The starting design is a 63-residue minibinder, two helices joined by a loop, set against a largely helical surface of a DNA-binding protein from Burkholderia.

Target sequence: MQDIIPRDVPVGEAMALLAGLLVKCIDEDDLRTAQELMKHELFNSRTLEGVVLYARRETESAFLERINALHDQLAEHAEERDMSQAHLAQLQAEQRERQDQAMRERQKAIKPAQAARLAGAKNTKIVEEFNRRRRSGEDFQGRNVCSDIAARFGVTADHVRKLKRAWLAT

Starting design: MSSERKARIRAGLRPLARNFLRFYASFRRVRESGGESEEEEEELEKAGKELTKSTKEFREEMA

This is the structural model for those sequences.
Amino acid sequence: MQDIIPRDVPVGEAMALLAGLLVKCIDEDDLRTAQELMKHELFNSRTLEGVVLYARRETESAFLERINALHDQLAEHAEERDMSQAHLAQLQAEQRERQDQAMRERQKAIKPAQAARLAGAKNTKIVEEFNRRRRSGEDFQGRNVCSDIAARFGVTADHVRKLKRAWLAT
Amino acid sequence: MSSERKARIRAGLRPLARNFLRFYASFRRVRESGGESEEEEEELEKAGKELTKSTKEFREEMA
Repeated sequence: MQDIIPRDVPVGEAMALLAGLLVKCIDEDDLRTAQELMKHELFNSRTLEGVVLYARRETESAFLERINALHDQLAEHAEERDMSQAHLAQLQAEQRERQDQAMRERQKAIKPAQAARLAGAKNTKIVEEFNRRRRSGEDFQGRNVCSDIAARFGVTADHVRKLKRAWLAT
Repeated sequence: MSSERKARIRAGLRPLARNFLRFYASFRRVRESGGESEEEEEELEKAGKELTKSTKEFREEMA
């Protein structure tokens, strides 16, 4: 028995040797040697149970280590994603604040001038002319529209264009 | 050894060899897979029990 299968080999190697020798003995009709091989402790039920438990313990430990490593990787990716999303949200908030500030500054420059022009007697007449043209379906896109109105009311074409922009914004 | 006794020994040893090879193949798959499959671990337990059963039956028949 011991002379056929070395004692100092891992259990997996001993099983491979035993399997090969057993098959060879059966194929060669060496039944005496085959029966001697069956005396090997690997045919003992308690030994086989130990081999099964050994294989399971090694695989469970390796599996748990792999699961823990994957959990660590997932935590890193989630943290990186959260930091990127927070950074994007901050940039979007800064962009909105810049847009709001720009709008407030435009209103500071336009609102007093708009009110003053609309309160003037000439400006009132010009706005009435805009309203009249809108009611009659006339187009405001013509190149001569603002200059015609400017000539009629004694103001510059730029003045009428500014007043038209303000009137359209209302 | 009588030819009748040789025939009984051959008949008992062939299933044993088959079951041992099955057990060994299953053990290798469990070790090589690193525990990725409970199905492979269950097969190893099943193969071990079948080998034990075949060994016990052969020894009882030869006694």

The binder's first helix lays Ile9, Leu13, Phe20, Phe23 and Phe27 along a mostly nonpolar stretch of the target, running from Leu31 past Met38 and Met15 to Val51 and Ala55. Its second helix covers target Met38, Phe43, Leu48 and Val52. Salt bridges to target Asp29, Arg56 and Glu58 line the edges.

All structures and binding outcomes here are computed, not measured. Each candidate is compared with the parent, the best design up to that point.

## Candidate 1

R28D/F58Y is predicted to diminish binding sharply. In the parent, binder Arg28 has no lasting target contact and Phe58 rests against target Met38. The candidate cannot be placed reliably, so contacts cannot show whether the charge reversal or the added hydroxyl is responsible.

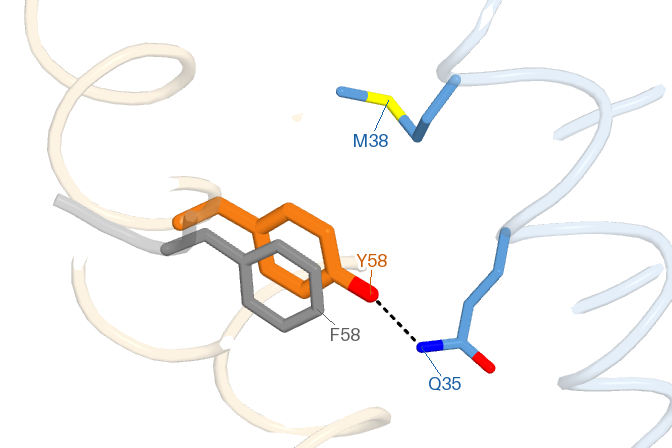
F58Y beside target Gln35 and Met38, with the old side chain in gray, the new one in orange and target residues in blue. Only one of the repeated predictions is pictured each time, with dashes for its possible hydrogen bonds; the text follows the consensus of the predictions, so the two can differ.

## Candidate 2

With E36Y/L44F, predicted affinity decreases greatly. Binder Glu36, in the loop, had only grazed target Arg66, while Leu44 lay against target Val52. A rigid ring at position 44 may crowd that spot, but this is a guess, since no dependable binding geometry emerges.

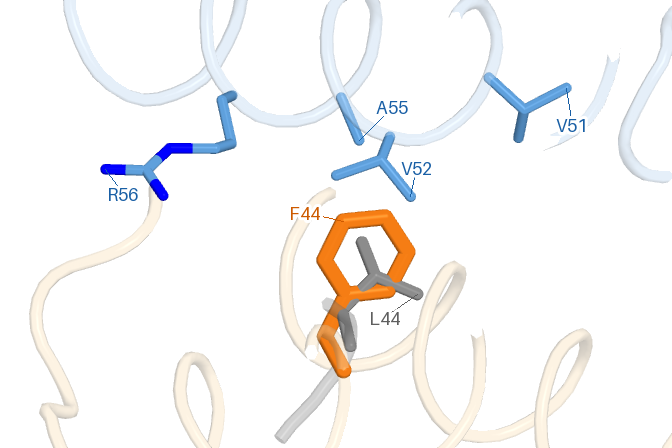
L44F near target Val51, Val52, Ala55 and Arg56, with the candidate overlaid on the parent's pose.

## Candidate 3

F20A/F27Y/G48L is expected to reduce affinity. Binder Phe20 had reached target Met15, Leu18, Ala19 and Phe43, whereas alanine only brushes Met15 and Ala19. The new Tyr27 keeps most of the old ring's contacts but loses target Met15. Binder Leu48 adds packing against target Leu48, Glu49 and Val52, apparently too little to offset the losses around Met15.

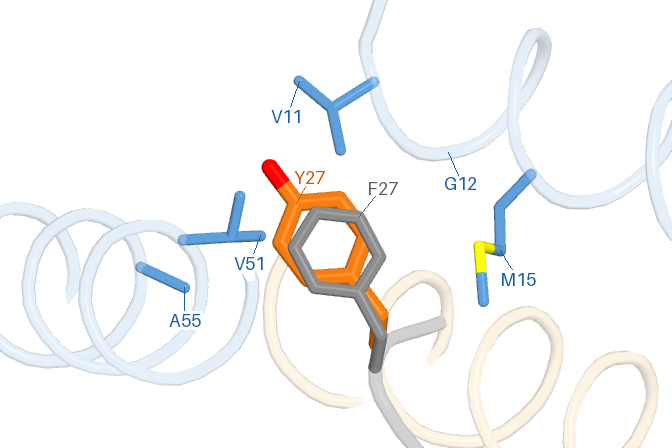
F27Y among target Val11, Gly12, Met15, Val51 and Ala55.

## Candidate 4

Predicted affinity increases with K6R/T55I. Binder Lys6 simply lay against target Leu31. Arginine keeps that contact, and its guanidinium group adds a salt bridge and a backbone hydrogen bond to target Asp29. Binder Ile55 meets target Phe43 as threonine did, but offers the ring a wholly nonpolar surface. Either could contribute, and both are carried into the new parent.

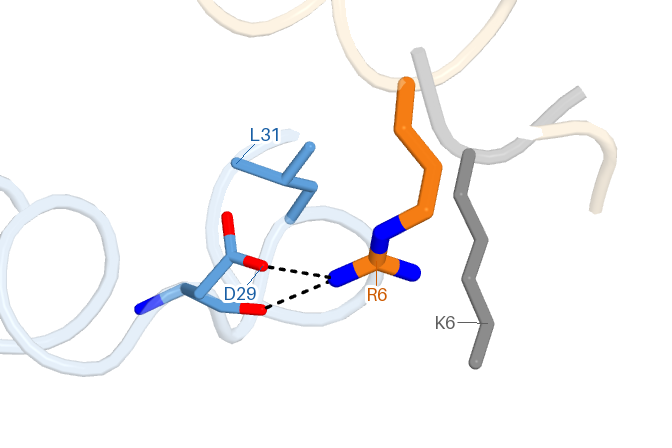
K6R next to target Asp29 and Leu31.

## Candidate 5

Y24A/G48L is expected to enhance affinity. Binder Ala24 gives up most of the tyrosine's contact with target Met15 and Ala16. Leucine at binder position 48, where glycine made no consistent contact, covers target Leu48, Glu49 and Val52 and should also steady the helix. Its presence here suggests that the other mutations caused the loss in candidate 3. This pair joins the parent.

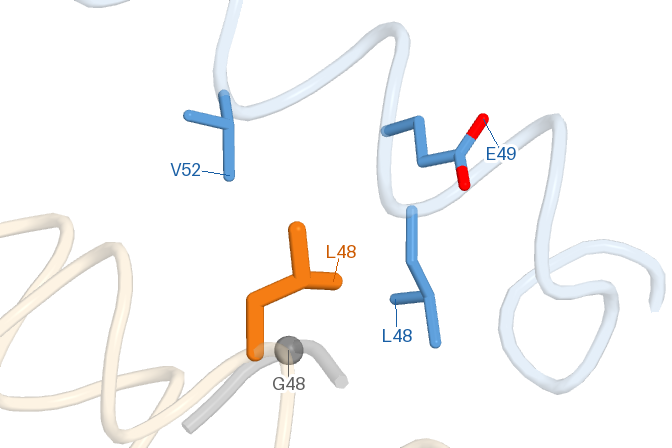
G48L facing target Leu48, Glu49 and Val52.

## Candidate 6

For R6K/I55T, predicted affinity decreases steeply. These reversions remove the salt bridge and hydrogen bond from binder position 6 to target Asp29 and leave Thr55 only skimming target Met38 and Phe43. Binder Arg59 also loses a hydrogen bond to the target Phe43 backbone. The result supports Arg6 and Ile55 as a pair without separating them.

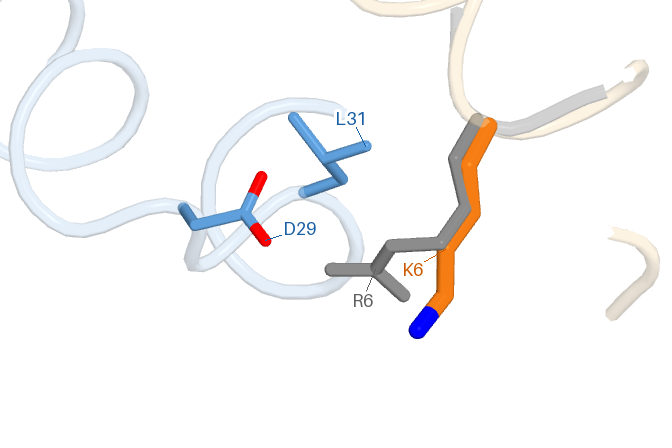
R6K beside target Asp29 and Leu31.

## Candidate 7

I9Q/F23V is predicted to diminish binding substantially. Binder Phe23 spanned target Met15, Leu48, Val51 and Val52, but valine reaches only Met15, probably leaving a hollow. The polar Gln9 holds target Leu31 but loses Gln35, and nearby binder Arg6 lets go of target Asp29 and Leu31.

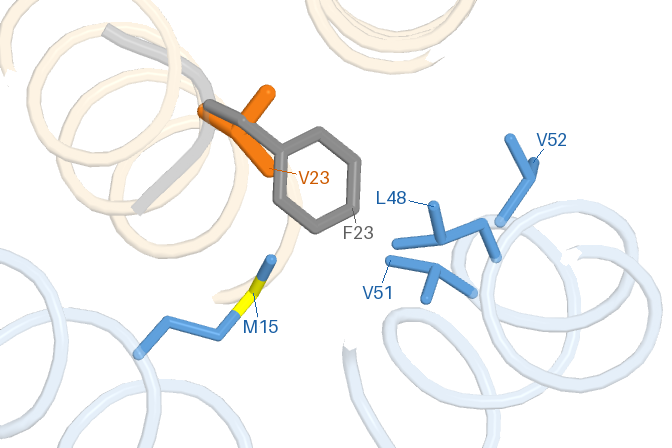
F23V with target Met15, Leu48, Val51 and Val52.

## Candidate 8

A large decrease in predicted affinity follows R31Q/E36D/L44A. Binder Gln31 lacks the charge that paired with target Glu58, and the shorter Asp36 no longer makes the parent's salt bridge to target Arg66. Binder Ala44 falls short of target Val52. Each mutation removes an interaction, so the losses may add up.

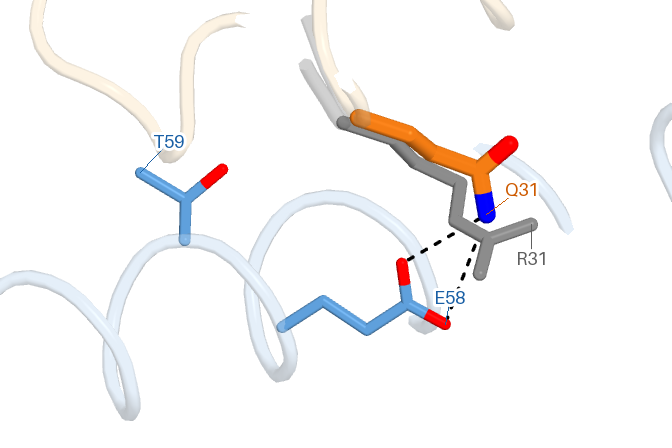
R31Q near target Glu58 and Thr59.

## Candidate 9

L21F/F23Y is expected to reduce affinity greatly. Binder Phe21 touches target Ala19 as leucine did. Tyr23 gains a hydrogen bond to the target Leu48 backbone but loses target Val51. Fitting a hydroxyl into this nonpolar pocket may cost more than the bond returns, though such modest contact changes do not fully explain the drop.

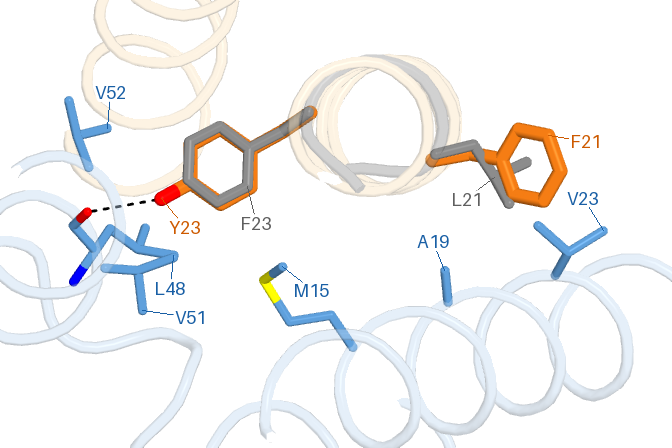
L21F/F23Y with target Met15, Ala19, Val23, Leu48, Val51 and Val52.

## Candidate 10

Predicted affinity decreases with L13M/E36M/E41D. Binder Met13 keeps the leucine's contacts with target Ile26 and Met38 and extends to Ala34 and Gln35, while Asp41 preserves the salt bridge to target Arg56. Binder Met36 trades the bridge to target Arg66 for packing against Arg56. The lost charge pair, or methionine's flexibility, may outweigh the wider contact.

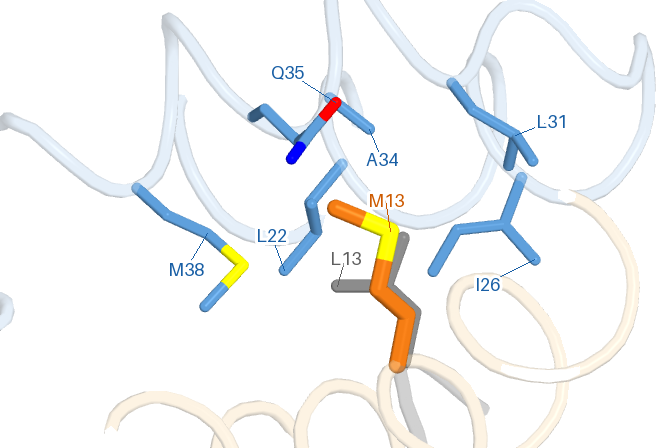
L13M among target Ile26, Ala34, Gln35 and Met38.

## Candidate 11

L16R/E36Q/I55V is predicted to diminish binding severely. In the parent, binder Leu16 and Ile55 both meet target Phe43, Leu16 also touches target Met38, and Glu36 pairs with target Arg66. A charge at the nonpolar position 16 is a plausible problem, but the modelled complex is too uncertain to tell.

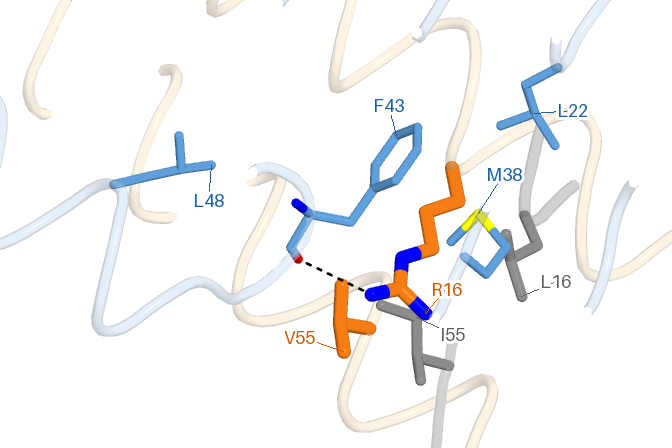
L16R/I55V around target Leu22, Met38, Phe43 and Leu48.

## Candidate 12

With F23I/R59L, predicted affinity decreases sharply. Isoleucine is smaller than the binder ring that filled the pocket by target Met15 and Val51. Leucine cannot supply the side-chain hydrogen bonds that binder Arg59 made to the backbone of target Met38 and Phe43. Both explanations are tentative, as the candidate finds no convincing placement.

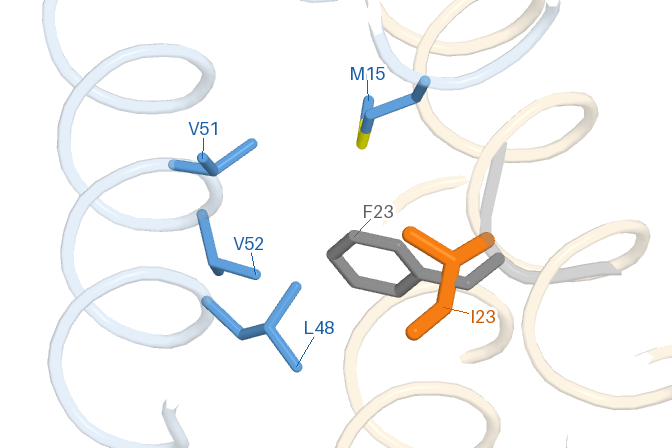
F23I near target Met15, Leu48, Val51 and Val52, with the candidate overlaid on the parent's pose.

## Candidate 13

L13I/L48Y is expected to reduce affinity considerably. Binder Ile13 retains target Ile26 but exchanges Met38 for Ala34. Tyr48 touches the same target residues as leucine, and binder Arg59 loses its bond to the target Phe43 backbone. Branching closer to the backbone at 13, or extra bulk at 48, may shift how the helices sit.

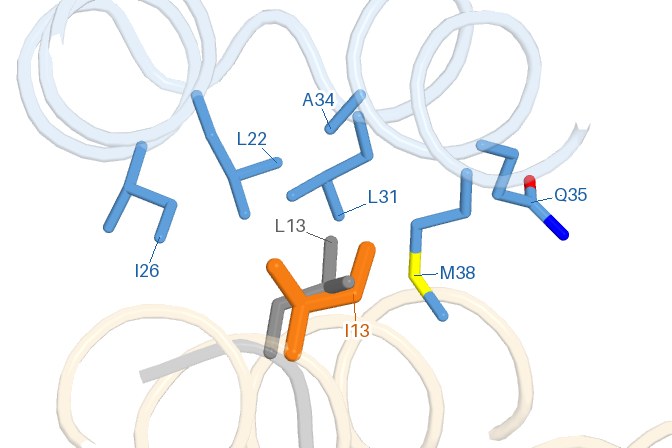
L13I among target Ile26, Ala34 and Met38.

## Candidate 14

E41V/I55R/F58M leaves predicted affinity about the same. Binder Val41 swaps a salt bridge to target Arg56 for packing against Arg56 and Thr59, and Met58 keeps only slight contact with target Met38. Binder Arg55 still lies along target Phe43 and adds hydrogen bonds to its backbone and to target Ser45. Gains and losses seem to cancel, and the parent stays.

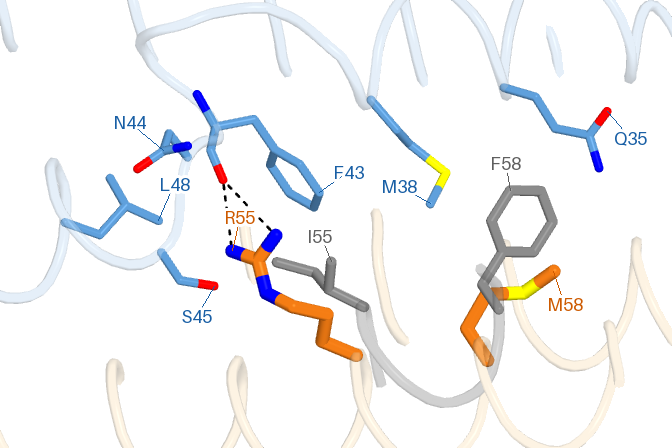
I55R/F58M beside target Met38, Phe43 and Ser45.

## Candidate 15

F23L/F27A is predicted to diminish binding greatly. Binder Leu23 keeps only target Met15. Ala27 faintly contacts target Val51 and Ala55, where the ring had also covered Val11, Gly12 and Met15. Removing both neighbouring aromatics probably leaves this nonpolar patch underfilled.

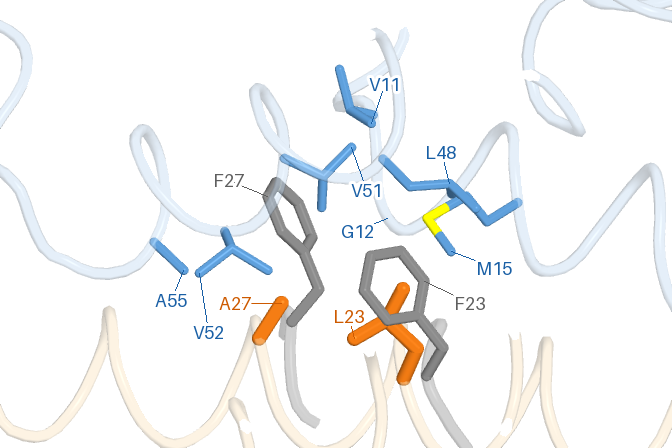
F23L/F27A with target Val11, Gly12, Met15, Leu48, Val51, Val52 and Ala55.

## Candidate 16

E40D/T52K/F58Y is predicted to boost binding. Binder Thr52 hardly reached target Ser45, whereas lysine lies against it and forms a salt bridge with target Glu49. Tyr58 keeps the ring on target Met38 and adds a hydrogen bond to Gln35. Binder position 40 stays clear of the target, so the new polar contacts are the likelier source of the gain. In hindsight, candidate 1 may have suffered from R28D or from its different background. All three mutations enter the parent.

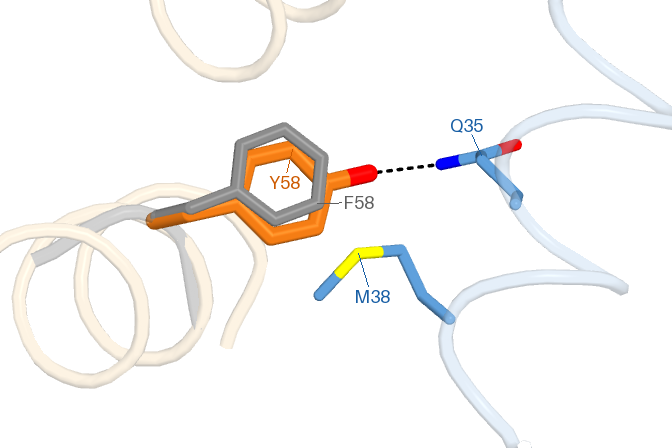
F58Y next to target Gln35 and Met38.

## Candidate 17

F20V/L21M is expected to reduce affinity. Binder Val20 still touches target Met15, Ala19 and Phe43 but misses Leu18, and Met21 exchanges target Val23 for Ala16. Elsewhere, binder Leu16 loses target Phe43, and Phe27 loses target Met15. As with alanine earlier, a smaller residue at 20 seems to fill the site less well.

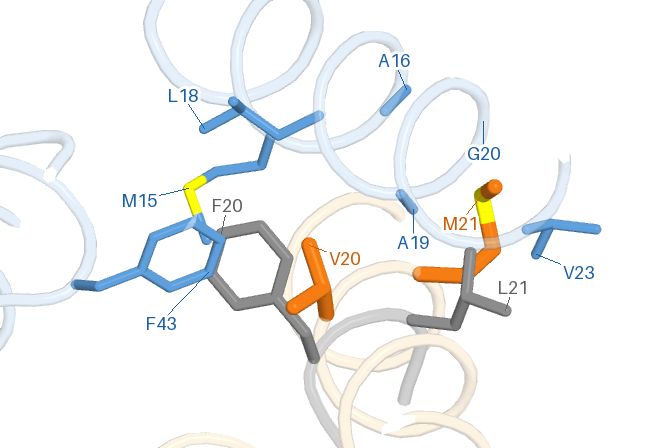
F20V/L21M among target Met15, Ala16, Leu18, Ala19, Val23 and Phe43.

## The resulting design

Candidate 16 is the best overall, carrying K6R/Y24A/E40D/G48L/T52K/T55I/F58Y. Its interface is modelled with confidence, and its predicted affinity is far above that of the starting design.

Final sequence: MSSERRARIRAGLRPLARNFLRFAASFRRVRESGGESEEDEEELEKALKELKKSIKEYREEMA

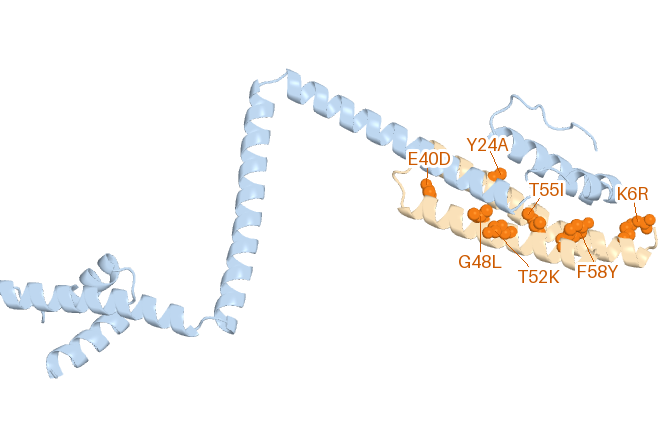
The whole final complex, with the target in pale blue, the binder in pale orange and side chains that differ from the start as orange spheres.

## What this target wants

The predictions favor a well-filled nonpolar core, with phenylalanine at binder positions 20, 23 and 27 around target Met15. Position 23 looks especially demanding, since every candidate with valine, isoleucine, leucine or tyrosine there shows a large predicted loss. Leucine suits binder positions 13 and 16 by target Met38, and 44 and 48 by target Val52. Binder position 55 does well with isoleucine against target Phe43, and arginine also appears tolerated. The bulky binder Tyr24 seems dispensable.

At the edges, the predictions favor polar side chains long enough to reach a partner. Binder Arg6 pairs with target Asp29, Arg31 with target Glu58, Glu36 with target Arg66 and Lys52 with target Glu49. Binder Tyr58 hydrogen-bonds to target Gln35, and Arg59 to the backbone of target Met38 and Phe43.

Because mutations always come in groups here, each single-position preference is an inference. Together, the predictions argue against shrinking the core aromatics, adding hydroxyls or charges within that core, enlarging binder Leu44 or Leu48 to rings, and shortening or neutralizing binder Arg31, Glu36 or Arg59.